# Shaping a nanobody interface against VWA7

The starting design was a nanobody that sat across a loop and neighbouring helices of bovine von Willebrand factor A domain-containing protein 7 (VWA7). All structures and binding effects described here were computed, not measured.

Target sequence: ASSLSFVLDTTGSMGEEINAAKIQARHIVEQRRGTPMEPTQYVLVPFHDPGFGPVFTTSDPDSFWQQLNEMHALGGGDEPEMCLSALELALLHTPPLSDIFVFTDASPKDAFLTNRVESLTQERRCRVTFLVTEDPSRAQGRARREVLSPLRFEPYEAVALASGGEVIFTEDQYIQDVAAIVGDSIADLVTLPL

Starting nanobody: QLQLVESGGGLVQPGGSLRLSCAASGFTFSSYGAAWVRQPHGKGLEYIAFIQYSGSTTYYADSVKGRFTISRDNAKNTLYLQMNSLKPEDTAMYYCATPRYTGDIMEDYKGQGTQVTVSS

This is the structural model for those sequences.
């Protein structure tokens, strides 16, 4: 039994990412309905600056889809965001041997949690995949004059690597297709050896 | 200890080419992304290229797209920057950078740099 777990950045720029999460969730649910690979639990953890959570958990895919459908992009805060805090909360509520998808366009404000989250992914045996709609070479902060390092996303790379997942950088116009492809790949990999 | 040592800088005419190298030691280079950063004299830092840990994906600042190529050789723990069609405005100190974790804090760690001067 496994979960379909989403960690969603809900800042004002995330409309395409929220829609991509809806599409990926529907695709996985429809593909696996009535099979042993059907997710038994759905987890959703939103985040933004300065907040994250609450966790939403359900066993009903229709309730999960409705919760996603009611998500709205909130006003944006400063970059970066509280992504790792939300991911930690998701890991605590996600069954072992599950896949967690993180949708964001921002680097983490809470990079100090990197080692803790890495350890938790391994303890829970969860694979974490980040879908990041940002160009890591972008040098200028959105709201301020700060210079942005492309290495600002390395905490996500570290967590992904430790968990067996990956970080995928893409653009708003492609995020839905990328999410669908990633969802198909994970469906093939959820089968566990006995 | 973690070290990054840049080399390959020098004086070159406009339109010329240079290849910079960065030797990494004291950490598992192949597990981390890496970047090239430049600083013109008296000006701020500009991140110009980034490469993911595996070498599979690269990103460039608009100021260097099409002229510069970042690459890495994880077996040799070395990062490279091929610079073509050099312009006077490319004159700067060039640094390679990698993330360094000190306890819970992640920071960009840079080497000592190598000077590139483009002039007639």
């Amino acid at each position: 039994a496994s979960s379909l777990s989403f960690v969603l950045d809900t800042t004002g720029s995330m409309g395409e990412e929220i829609n991509a999460a809806k599409i990926q969730a529907r695709h996985i649910v429809e593909q696996r309905r009535g099979t042993p690979m059907e997710p038994t639990q759905y987890v959703l953890v939103p985040f933004h600056d300065p907040g994250f959570g609450p966790v939403f958990t359900t066993s009903d895919p229709d309730s999960f889809w409705q919760q996603l459908n009611e998500m709205h992009a909130l006003g944006g805060g400063d970059e970066p965001e509280m992504c790792l805090s939300a991911l930690e909360l998701a890991l605590l509520h996600t069954p072992p041997l599950s896949d967690i998808f993180v949708f964001t366009d921002a680097s983490p404000k809470d990079a100090f949690l990197t080692n803790r989250v890495e350890s938790l992914t391994q303890e829970r045996r969860c694979r974490v995949t980040f879908l990041v709609t940002e160009d890591p070479s972008r040098a200028q902060g959105r709201a301020r004059r700060e210079v942005l390092s492309p290495l600002r996303f390395e905490p996500y790379e570290a967590v992904a690597l430790a968990s067996g997942g990956e970080v995928i950088f893409t653009e708003d116009q492609y995020i839905q297709d990328v999410a669908a492809i990633v969802g198909d790949s994970i469906a093939d990999l959820v089968t566990l050896p006995l | 200890q973690l070290q990054l040592v840049e080399s390959g800088g020098g004086l070159v005419q406009p339109g010329g080419s240079l290849r910079l190298s960065c030797a990494a030691s004291g950490f598992t280079f192949s597990s981390y992304g890496a970047a090239w950063v430049r600083q013109p004299h008296g000006k701020g830092l500009e991140y110009i290229a980034f490469i993911q840990y595996s070498g599979s994906t690269t990103y460039y600042a608009d100021s260097v797209k099409g002229r510069f190529t970042i690459s890495r050789d994880n077996a040799k723990n070395t990062l490279y920057l091929q610079m073509n069609s050099l312009k006077p405005e490319d004159t700067a100190m060039y640094y390679c950078a990698t993330p360094r974790y000190t306890g819970d804090i992640m920071e960009d760690y840079k080497g000592q740099g190598t000077q590139v001067t483009v002039s007639s």

Numbering runs sequentially along each chain, without an antibody scheme. The binder's Ala35, Phe50, Pro99 and Asp108 surrounded target Leu151, while its Tyr47 lay along the target loop from Val147 to Pro150. Hydrogen bonds joined binder Gln52 to target Glu157, binder Asp108 to target Ser149, and the backbones of binder Gly33 and Tyr60 to target Glu154 and Ser137, respectively.

## Around target Leu151

The variant F50K+Y53N was predicted to leave binding about the same. Binder Phe50 had rested against target Pro136, Pro150 and Leu151; lysine kept the leucine but traded the prolines for a salt bridge to target Glu154. Binder Asn53 hydrogen-bonded to target Glu118. Because the whole pose changed, this was more than a local exchange, and the start remained the running best.

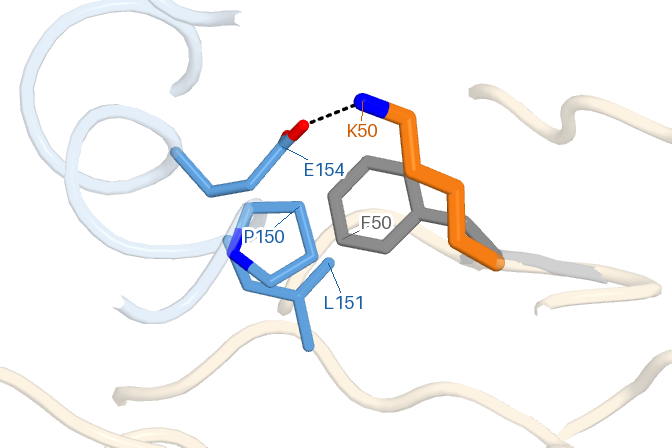
F50K near target Pro150, Leu151 and Glu154, with the old binder laid onto the new pose (old side chain gray, new orange, target blue). Here and below, any dashes link polar atoms that lie close in one sampled model; the discussion ignores those that don't recur across predictions.

Y59H+P99M also made little difference to predicted binding and was not kept. Binder His59 preserved the tyrosine's contacts with target Pro136 and Phe169, and Met99 extended the proline's reach to target Pro155. Losses elsewhere, including binder Asp108's hydrogen bond, may have offset the gains.

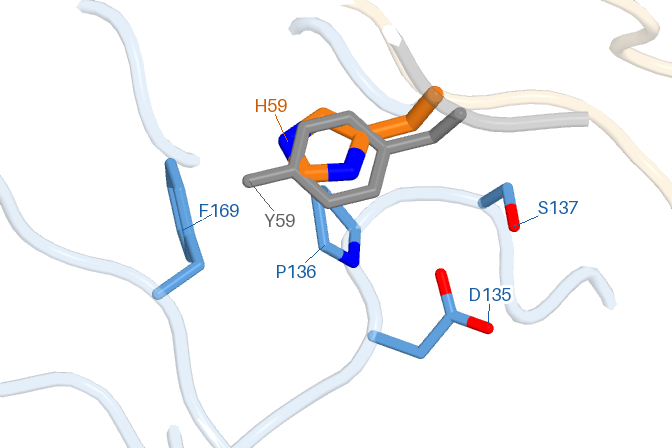
Y59H beside target Asp135, Pro136, Ser137 and Phe169.

D108R was predicted to weaken binding greatly. The aspartate had hydrogen-bonded to target Ser149 and touched Leu151, but with arginine the binder could not be placed reliably. A long, positive side chain probably could not replace this short hydrogen-bond acceptor.

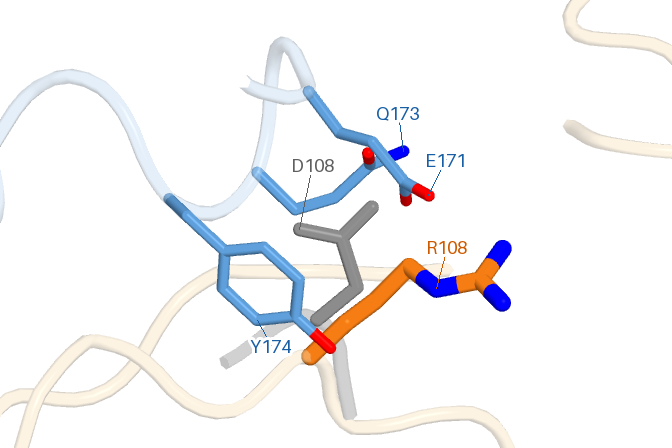
D108R with target Glu171, Gln173 and Tyr174, the old binder laid onto the new pose.

A34M+F50Y was predicted to strengthen binding and became the running best. Binder Tyr50 lost target Pro136 but kept a ring against Pro150 and Leu151, while its hydroxyl added a hydrogen bond to target Glu154. Binder residue 34 only grazed target Leu151 before and after, making the tyrosine the likelier contributor, although neither substitution was tested alone.

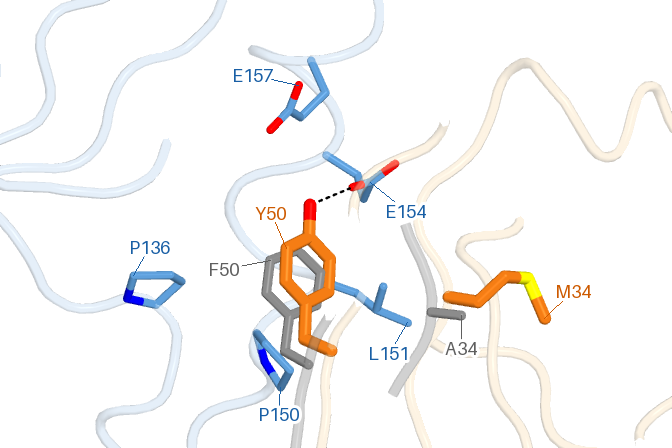
F50Y and A34M with target Pro136, Pro150, Leu151, Glu154 and Glu157.

## The polar contacts at target Glu157 and Ser149

On this new background, Q52H was predicted to weaken binding sharply. Binder Gln52 had lain against target Glu157 and hydrogen-bonded to it; histidine left no dependable pose. Its rigid ring may have been unable to position a donor as the flexible amide did.

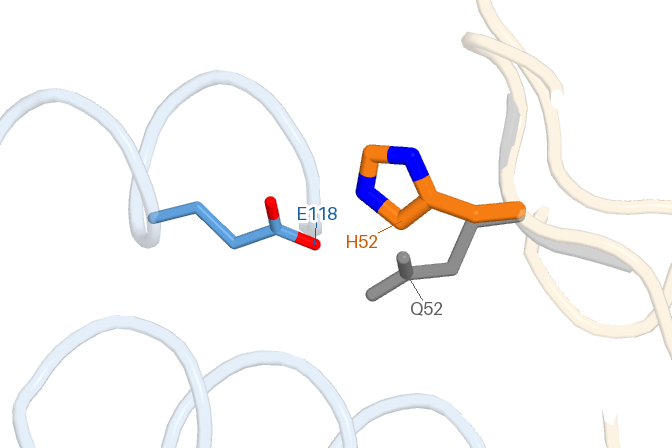
Q52H with target Glu118, the old binder laid onto the new pose.

Predicted binding also weakened greatly with D108I, and the binder's placement was again uncertain. Isoleucine could in principle pack against target Leu151, but its side chain cannot hydrogen-bond to Ser149. Together with D108R, this suggested a need for aspartate's compact, polar group.

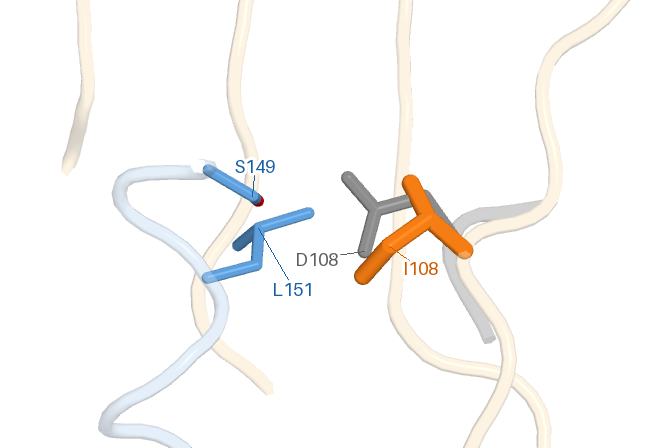
D108I beside target Ser149 and Leu151.

## The target's helices and neighbouring strand

Y32A was predicted to strengthen binding greatly and joined A34M+F50Y in the running best. Both tyrosine and alanine merely brushed target Glu154. Elsewhere, binder Tyr59 shifted from target Phe169 to Ser137, binder Met106 gained target Arg152, and binder Gln52 lost its packing against target Glu157. These changes did not explain so large an effect, though removing a bulky ring may have let the binder's loop settle.

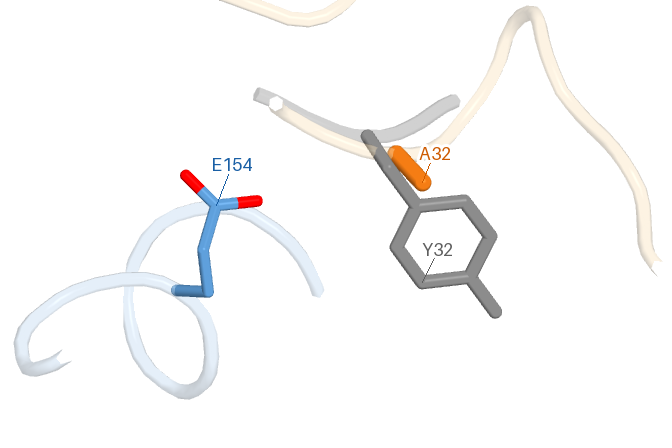
Y32A near target Glu154.

With S31P+Y53M, predicted binding weakened markedly. Binder Met53 kept the tyrosine's contact with target Leu161 and added Ala158, whereas binder Pro31 lost the serine's faint contact. Farther away, binder Tyr101 and Met106 parted from target Thr114 and Ala111, respectively. Proline may have distorted the loop, but the two effects could not be separated.

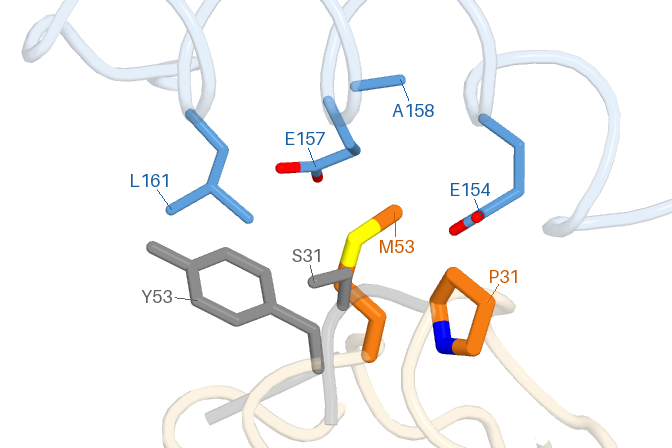
Y53M and S31P with target Glu154, Glu157, Ala158 and Leu161.

T57R+M106W left predicted binding essentially unchanged and was not carried forward. Binder Thr57 had lacked a steady partner, while arginine formed a salt bridge to target Glu166 and a hydrogen bond to the Val167 backbone. Binder Trp106 retained the methionine's contacts with target Ala111 and Pro155 and hydrogen-bonded to Thr114 and the Ala111 backbone. A richer set of contacts thus did not ensure a better prediction.

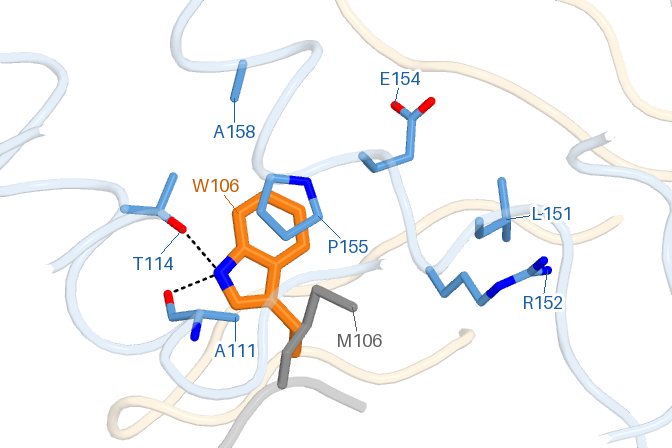
M106W among target Ala111, Thr114, Leu151, Arg152, Glu154, Pro155 and Ala158.

M34G+T57Q was likewise predicted to be neutral for binding, so the running best stood. Binder Gly34, like methionine, scarcely reached target Leu151, and binder Gln57 only skimmed target Phe169. That methionine could be removed here supported the inference that Tyr50 had supplied the gain in A34M+F50Y.

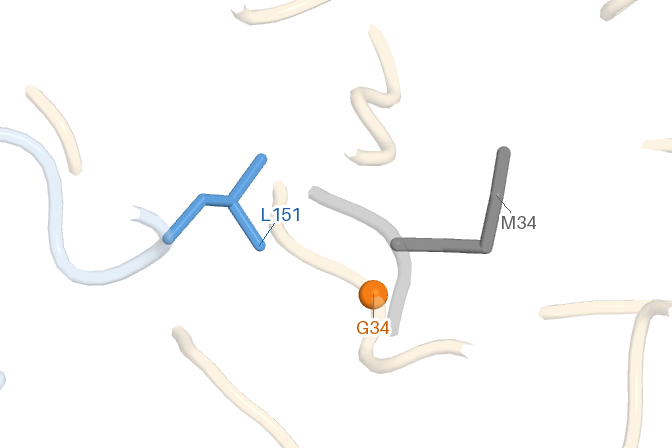
M34G near target Leu151.

T57K+I105Y was predicted to strengthen binding slightly, and both substitutions entered the running best. Unlike threonine, binder Lys57 reached target Glu157 with a salt bridge and the Val167 backbone with a hydrogen bond. Binder residue 105 remained at the fringe of target Phe112. A positive charge plausibly suited this acidic patch, although its contribution was not isolated.

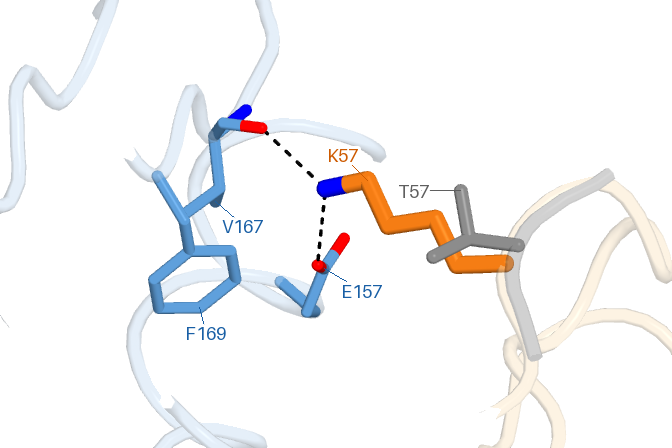
T57K with target Glu157, Val167 and Phe169.

## Target Glu154, Glu157 and the Phe112 edge

G33K+T102Q was predicted to weaken binding severely, and no trustworthy pose emerged. The backbone of binder Gly33 had hydrogen-bonded to target Glu154, whereas binder Thr102 had hardly met target Phe112. Crowding by lysine at that close backbone approach was a reasonable, unproven explanation.

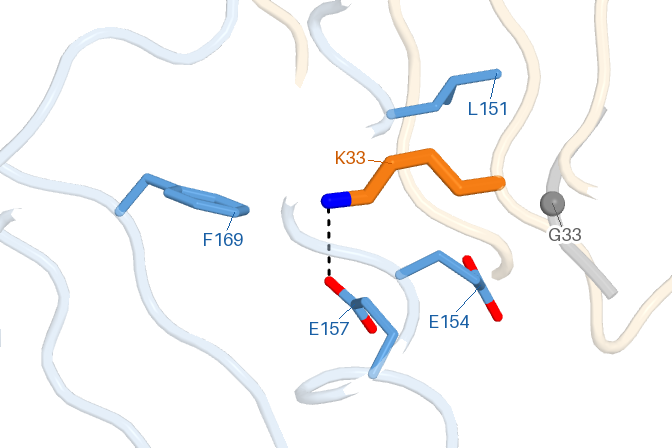
G33K with target Leu151, Glu154, Glu157 and Phe169.

A large weakening of binding was also predicted for Y50M+G103I. Binder Met50 still touched target Pro150 and Leu151 but lost the tyrosine's packing and hydrogen bond with Glu154, and binder Lys57 lost its salt bridge. This fitted a role for the tyrosine hydroxyl, although binder Ile103, as marginal to the interface as the glycine it replaced, might also have strained its loop.

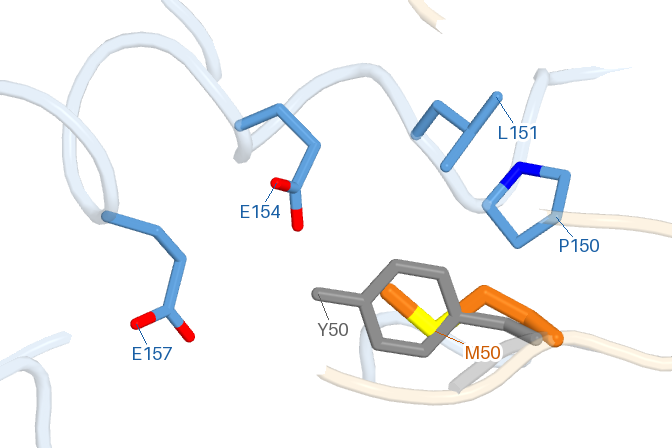
Y50M with target Pro150, Leu151, Glu154 and Glu157.

K57I+D104W produced no appreciable change in predicted binding and was not retained. Binder Ile57 gave up both of the lysine's polar contacts, and Trp104, like aspartate, only grazed target Phe112. New contacts between binder Tyr59 and target Pro150 may have compensated, or the salt bridge may have contributed little.

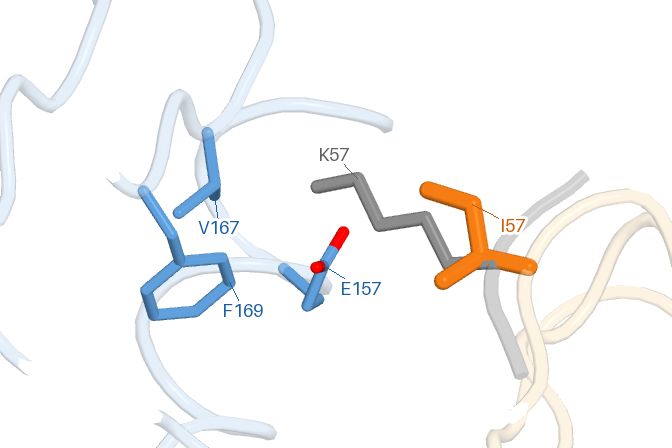
K57I with target Glu157, Val167 and Phe169.

## The interface as a whole

The best design overall carried Y32A+A34M+F50Y+T57K+I105Y and was predicted to bind far more strongly than the start.

Final nanobody: QLQLVESGGGLVQPGGSLRLSCAASGFTFSSAGMAWVRQPHGKGLEYIAYIQYSGSKTYYADSVKGRFTISRDNAKNTLYLQMNSLKPEDTAMYYCATPRYTGDYMEDYKGQGTQVTVSS

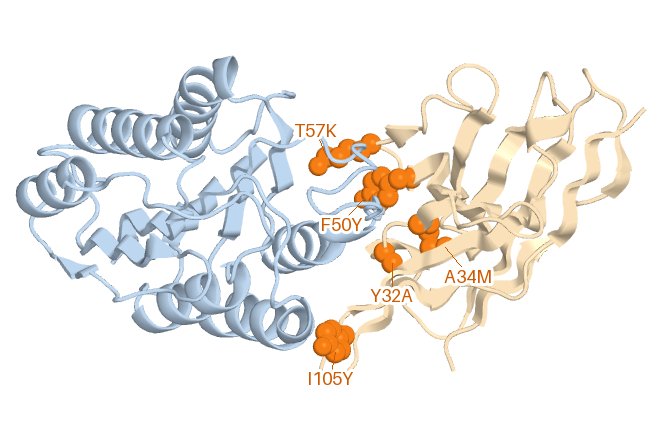
The final complex, with the target pale blue, the binder pale orange and side chains that differ from the start as orange spheres.

The predictions favored a binder that enclosed target Leu151 and met the nearby polar groups with well-placed hydrogen bonds. On the binder, Ala35, Tyr47 and Pro99 supplied packing, and tyrosine at 50 combined a ring for target Pro150 and Leu151 with a hydroxyl for Glu154. The preferred polar anchors were binder Gln52 for target Glu157, binder Asp108 for target Ser149, and the backbone of binder Gly33 for target Glu154. Small alanine was strongly preferred to tyrosine at binder position 32, while lysine at 57 offered at most a slight advantage.

The predictions disfavored histidine at binder position 52 and arginine or isoleucine at 108. Paired substitutions also cautioned, less conclusively, against proline at 31, bulk at glycines 33 and 103, and methionine in place of tyrosines 50 and 53.